# Fitting a nanobody to a bacterial plasmid stabilization system protein

The site on this bacterial plasmid stabilization system protein poses a problem of mixed chemistry. Its largely helical surface sets leucines and valines among polar groups such as asparagine, histidine and glutamine. A binder must cover the nonpolar patches without leaving polar atoms cut off from both water and hydrogen-bond partners.

Target sequence: MELKWTNKALSDLVRLHDFLVLANGPAAARAVQSLTAAPARLVEYPRIGERLEEFEPREVRRILVGSYEIRYEIQNTTISVLRLWHTREDR

Starting nanobody: EVQLVESGGGLVQAGGSLRLFCAASGFTFSSYTMAWLRQAPGKRREWVAYIDNDGNIIYADSVRDRFTISRDNAKNTVSLQMNSLKPEDTAIYFCAAVEGSGAEAVIGLLYPAHWGQGTQVTVSS

In silico complex, binder last:
Amino acid sequence: MELKWTNKALSDLVRLHDFLVLANGPAAARAVQSLTAAPARLVEYPRIGERLEEFEPREVRRILVGSYEIRYEIQNTTISVLRLWHTREDR
Amino acid sequence: EVQLVESGGGLVQAGGSLRLFCAASGFTFSSYTMAWLRQAPGKRREWVAYIDNDGNIIYADSVRDRFTISRDNAKNTVSLQMNSLKPEDTAIYFCAAVEGSGAEAVIGLLYPAHWGQGTQVTVSS
Repeated sequence: MELKWTNKALSDLVRLHDFLVLANGPAAARAVQSLTAAPARLVEYPRIGERLEEFEPREVRRILVGSYEIRYEIQNTTISVLRLWHTREDR
Repeated sequence: EVQLVESGGGLVQAGGSLRLFCAASGFTFSSYTMAWLRQAPGKRREWVAYIDNDGNIIYADSVRDRFTISRDNAKNTVSLQMNSLKPEDTAIYFCAAVEGSGAEAVIGLLYPAHWGQGTQVTVSS
């Protein structure tokens, strides 16, 4: 399986960092490091995330990384990170 | 060592254009992701534009449709064409480089170990 990041997912990563750095620089750095590292698991365990049925027939799934959600798609031998966003601050 | 030298800055009227230029040396340029960052007075450094070694390009929302990043692997250069300039574009502009692509390259460009001295862009109203 090959892991790829879409341009939108990379833009999301920058956006999340920019939002957090205004409040807490070290937390922003840790958050983006965690979000960057987390999808590597999907190469070994592509279907560990919850399938999002609203995207059928596309195989789109999500995983949670701390307070963040990573949405990804499986197509053939490629895993594409589609979007990242913060879940609710309060849950 | 990685060396990055920015040029092309200057004073320009609002609505005008400038082209920034970054000359790179000390690494295999074609395997690197290149970016422009900027820092305005009293603000944090912010990401402006990104171009990876496969030609994928990303712009910050504030500059999308006005700025164009490009690279020339034969000349080891990256450039930033800036059109429709606004006073809020006033900043020191830095070229940055990191080996690879994808999210690790994005992180490396948010916290760069290597960037140049920068080139000042001043946009007057």

All structures and binding outcomes here come from computation, and no measurement has confirmed them. Numbering is sequential along each chain, without an antibody scheme. Residues belong to the binder unless marked as the target's. Each round modifies the reference, the best design so far, and is compared with it.

Round 1. Is the V98A, I107L variant worth synthesizing for tighter binding? Result: Likely yes; it is predicted to bind better and becomes the reference. In CDR3, Ile107 lies against target Leu13, Val32 and Thr36, whereas the differently branched Leu107 meets target Val32 and Gln33. Position 98 makes no lasting contact with either side chain. Either replacement could account for the gain.

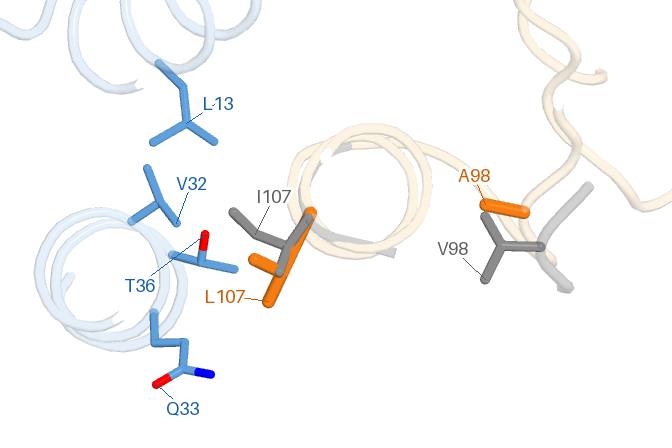
I107L and V98A with target Leu13, Val32, Gln33 and Thr36, old side chains in gray, new in orange and target residues in blue. Throughout, dashed lines are the polar contacts of just the one model drawn; some don't hold up in repeat predictions, and the text doesn't count them.

Round 2. Do S31D, Y50I and Y111I strengthen the binder's hold? Result: No, predicted binding weakens, and the reference stays. In CDR3, Tyr111 hydrogen-bonds to target His17 and the backbone of target Ala29. Ile111, lacking a hydroxyl, only rests against target Ala29 and Gln33. CDR2 position 50 loses target Leu10, while CDR1 position 31 stays off the interface. The lost hydrogen bonds may matter, but no replacement is tested alone.

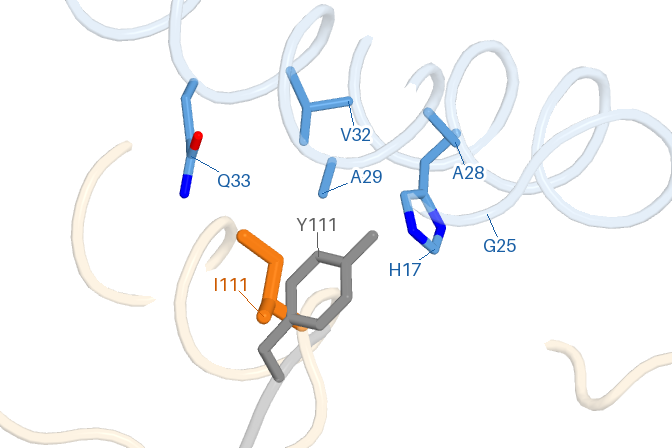
Y111I with target His17, Ala29, Val32 and Gln33.

Round 3. Would the S31D, A105G, P112G variant outcompete the reference? Result: Plausibly yes, by prediction, and all three replacements carry forward. None of these positions steadily touches the target, before or after. Elsewhere, Asn56 gains target Leu10, Leu107 loses target Val32, and Leu110 loses target Val14. The glycines might let CDR3 settle differently, but the contacts do not explain the gain.

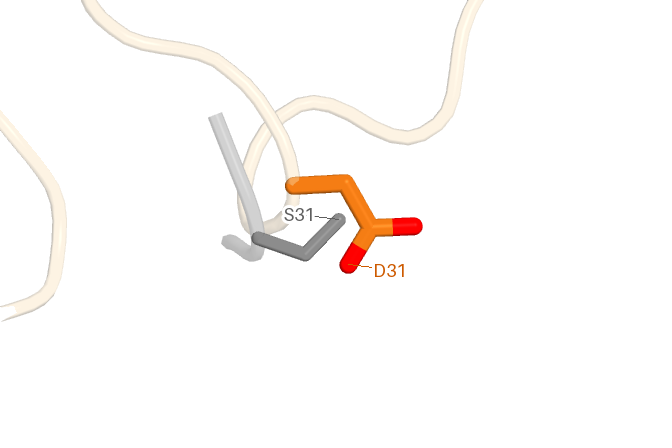
S31D, with no target residue near enough to draw.

Round 4. Is the N56L, G102V, L110E variant worth making for tighter binding? Result: No, it is predicted to bind far worse and is dropped. In the reference, Asn56 contacts target Leu10, Gly102 grazes that same residue, and Leu110 lies against target His17. The variant cannot be placed reliably. A charge at 110 or added bulk at 102 could disturb CDR3, though neither is demonstrated.

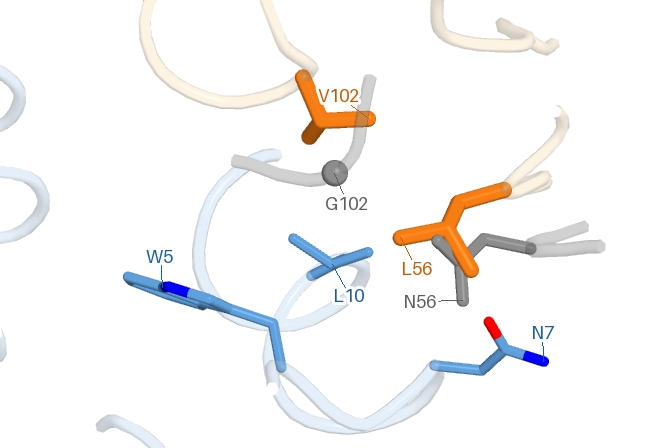
N56L and G102V with target Trp5, Asn7 and Leu10.

Round 5. Do I58L, L107H and L110S tighten the grip on the target? Result: No, computed binding is much weaker, so the reference stands. Beforehand, CDR2's Ile58 covers target Asn7, Leu10 and Ser11, Leu107 meets target Gln33, and Leu110 meets target His17. No trustworthy bound arrangement emerges afterward. This round and the last both make position 110 polar, suggesting, without proving, that it needs a hydrophobic side chain.

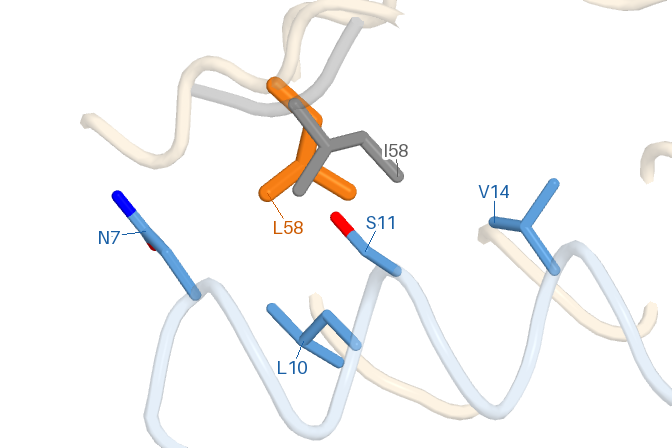
I58L with target Asn7, Leu10, Ser11 and Val14.

Round 6. Would the A103V, Y111G variant beat the reference for the target? Result: No, it is expected to lose by a wide margin and is set aside. Valine adds branching where CDR3's Ala103 sits against target Trp5. Glycine removes the Tyr111 side chain that engages target His17 and Ala29. The modelled complex is too uncertain to show which matters more.

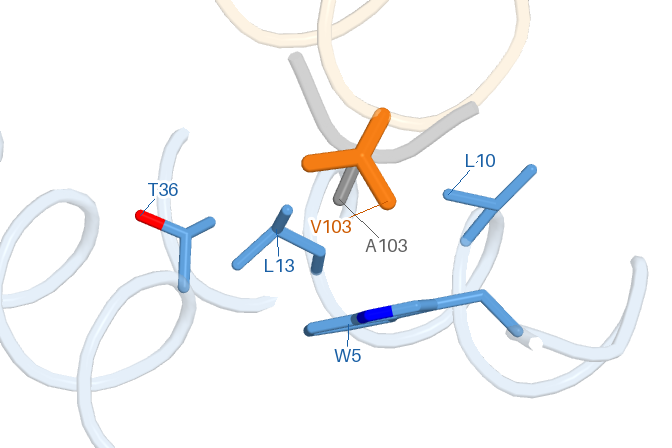
A103V with target Trp5, Leu10, Leu13 and Thr36.

Round 7. Is D31T worth synthesizing if the goal is higher affinity? Result: Probably not; predicted binding looks about the same, and Asp31 stays. Neither aspartate nor threonine keeps contact with the target from this CDR1 position, which may be why removing the charge matters little.

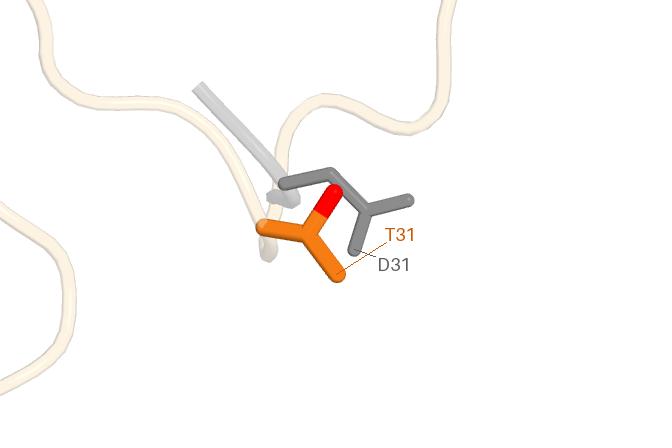
D31T, with no target residue close enough to show.

Round 8. Does L107K strengthen how the binder holds on? Result: Yes, predicted binding strengthens, and Lys107 joins the reference. Leu107 simply leans on target Gln33, whereas Lys107 hydrogen-bonds to it and lies against target Val32. Leu110 also gains target Val32. Lysine plausibly suits this mixed patch because it offers a hydrocarbon stem and a polar tip.

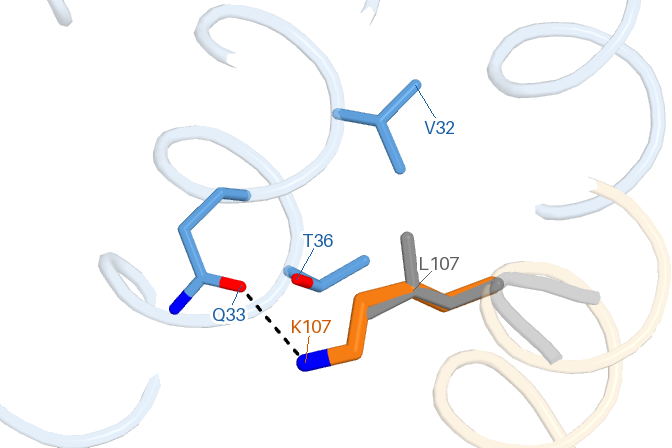
L107K with target Val32, Gln33 and Thr36.

Round 9. Would the Y50I, Y111I variant outcompete the reference? Result: Yes, it is predicted to, and both replacements are kept. Position 50 shifts from brushing target Leu10 to brushing target Val14. Ile111 gives up tyrosine's hydrogen bonds and rests on target Ala29 and Gln33. Lys107 trades its hydrogen bond to target Gln33 for packing, while Leu110 gains target Leu13 and Val14, which may compensate. The same pair is part of the losing variant in round 2, so its effect seems to depend on the intervening changes at 105, 107 or 112.

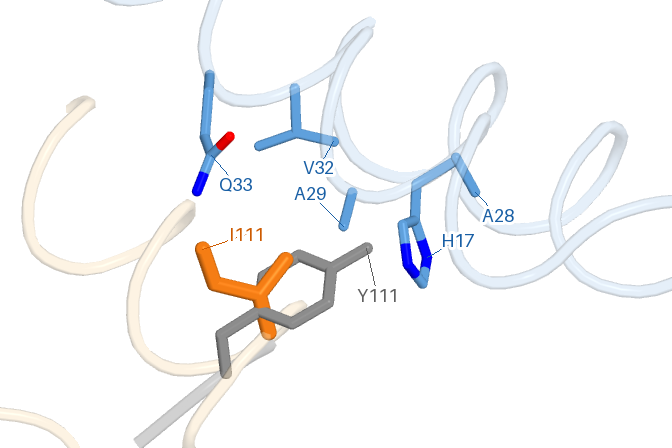
Y111I with target His17, Ala28, Ala29, Val32 and Gln33.

Round 10. Does the I57T, L110I variant merit synthesis as a tighter binder? Result: No, its predicted binding is far worse, and it is discarded. The Ile57 backbone hydrogen-bonds to target Asn7, which Thr57 hardly reaches. Ile110 keeps target His17 and Val32 but loses target Leu13 and Val14, perhaps because isoleucine branches nearer the backbone than leucine. Either loss could be costly.

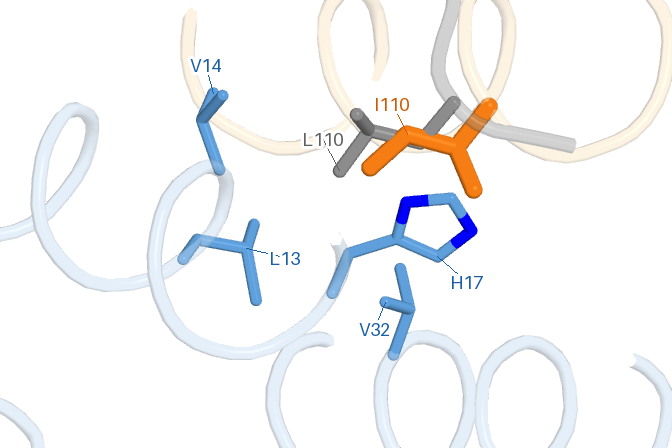
L110I with target Leu13, Val14, His17 and Val32.

Round 11. Do I50L, N56K and A103W improve the binder's hold? Result: No, modelled binding weakens greatly, and the reference remains. Leu50 loses a faint contact with target Val14. Lys56 keeps target Leu10 and adds hydrogen bonds to target Asn7 and the backbone of target Trp5. Trp103 keeps target Trp5 and adds target Thr36. Yet Val106 loses target Leu13, so the large ring may displace useful packing.

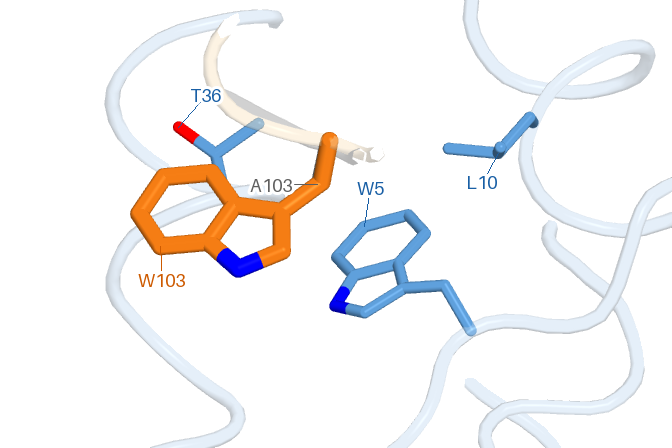
A103W with target Trp5, Leu10 and Thr36.

Round 12. Would the I50Y, K107I variant win against the reference? Result: No, it is predicted to lose heavily and is not kept. Like lysine, Ile107 touches target Val32, Gln33 and Thr36, but it has no polar tip. Tyr50 gives up the light touch on target Val14. The cost may be indirect, since Leu110 loses target Leu13 and Val32, and Ile58 loses target Ser11.

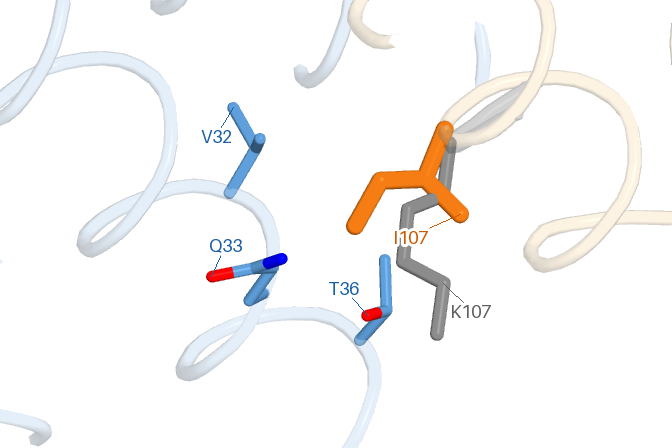
K107I with target Val32, Gln33 and Thr36.

Round 13. Is A103L worth making to gain affinity? Result: No, it is computed to bind far worse, so Ala103 stays. Leucine retains alanine's contact with target Trp5 and also reaches target Leu10 and Thr36. However, Asn56 loses target Leu10, Val106 loses target Leu13, and Lys107 loses target Val32. This lone replacement suggests that bulk at 103 pushes other binder residues off the surface.

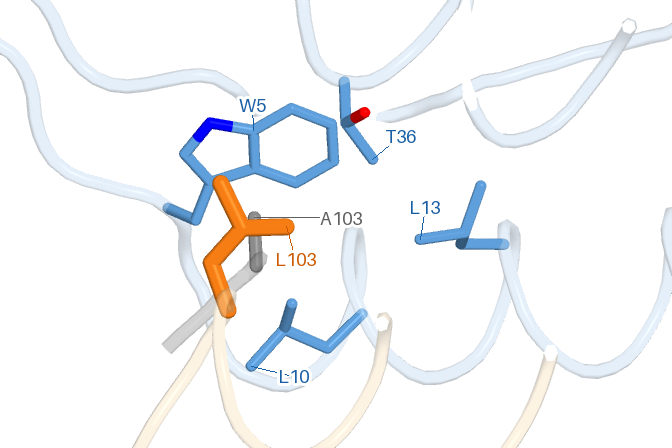
A103L with target Trp5, Leu10, Leu13 and Thr36.

Round 14. Do A103I and K107Y strengthen binding? Result: No, it is predicted to weaken, and neither is kept. Tyr107 contacts the same target residues as lysine. Ile103 extends beyond target Trp5 to target Leu10 and Thr36, while Asn56 and Val106 shed the same contacts as in round 13, and Ile111 loses target Gln33. Crowding at 103 fits, although Tyr107 may contribute.

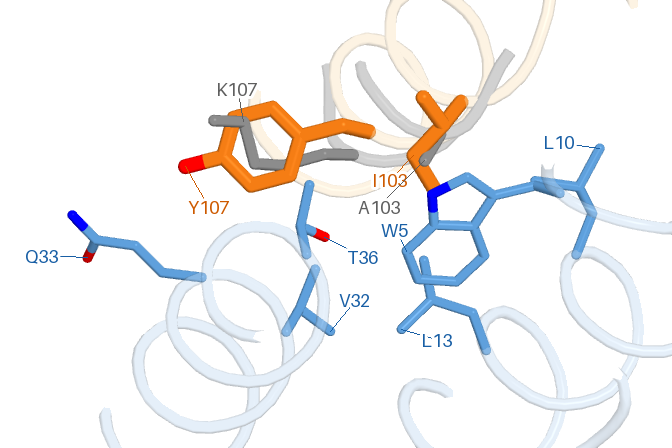
A103I and K107Y with target Trp5, Leu10, Val32, Gln33 and Thr36.

Round 15. Would the I50Y, I58V variant outcompete the reference? Result: No, it is expected to lose, leaving the reference unchanged. Tyr50 settles on target Leu10 instead of skimming target Val14. The shorter Val58 keeps target Ser11 but exchanges target Leu10 for target Asn7. Tyrosine may cover that leucine less favorably than Ile58 does, but the effects are not separated.

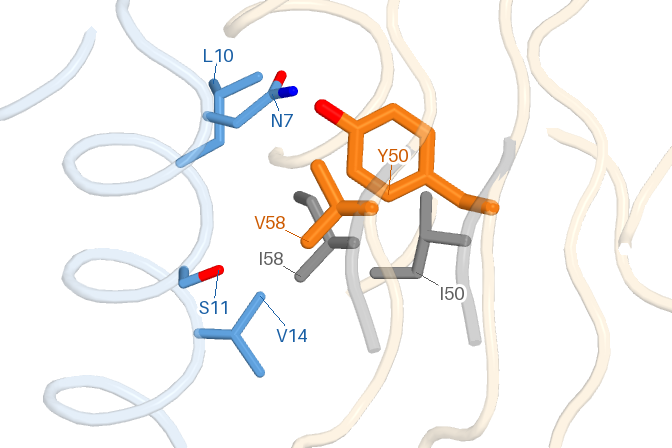
I58V and I50Y with target Asn7, Leu10, Ser11 and Val14.

Round 16. Is the G102E, A103M variant worth synthesizing for a firmer hold? Result: No, predicted binding is worse, and it is dropped. Glu102, like glycine, only grazes target Leu10. Met103 keeps target Trp5 and adds target Leu10 and Thr36, but Asn56, Val106 and Lys107 lose the same contacts as in round 13. Even a flexible side chain appears too large here.

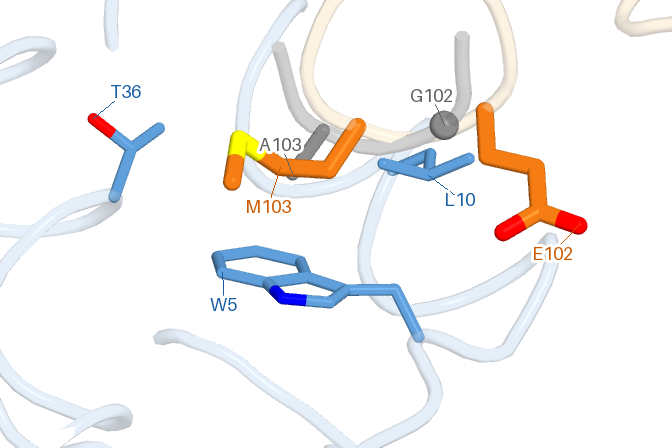
A103M and G102E with target Trp5, Leu10 and Thr36.

The best design comes from round 9 and carries S31D, Y50I, V98A, A105G, I107K, Y111I and P112G. It is predicted to bind far better than the start, with a confidently modelled interface.

Final sequence: EVQLVESGGGLVQAGGSLRLFCAASGFTFSDYTMAWLRQAPGKRREWVAIIDNDGNIIYADSVRDRFTISRDNAKNTVSLQMNSLKPEDTAIYFCAAAEGSGAEGVKGLLIGAHWGQGTQVTVSS

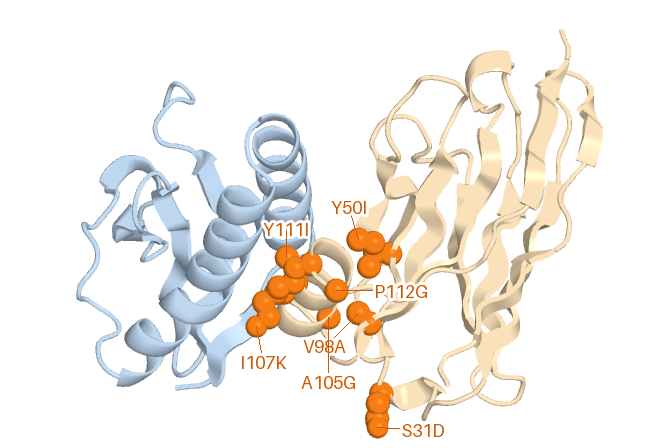
The whole final complex, with the target pale blue, the binder pale orange and side chains that differ from the start as orange spheres.

The predictions favor close hydrophobic coverage of the target's helices, largely by CDR3. Leu110 spans target Leu13, Val14, His17 and Val32, and Val106 covers target Leu10 and Leu13. A small alanine at 103 suits target Trp5, and lysine at 107 suits the mixed patch around target Gln33. Isoleucines at 50 and 111 are favored as a pair, though only in the remodelled CDR3 context. In CDR2, Asn56 and Ile58 meet target Leu10 while the Ile57 backbone hydrogen-bonds to target Asn7. Framework Trp47 and Arg44 rest on target Val14 and Leu22, respectively.

The predictions disfavor enlarging position 103, where new contacts come with losses elsewhere. They also argue against replacing Leu110 or Ile58, or exchanging Lys107 for isoleucine or tyrosine, although that evidence comes only from combined replacements.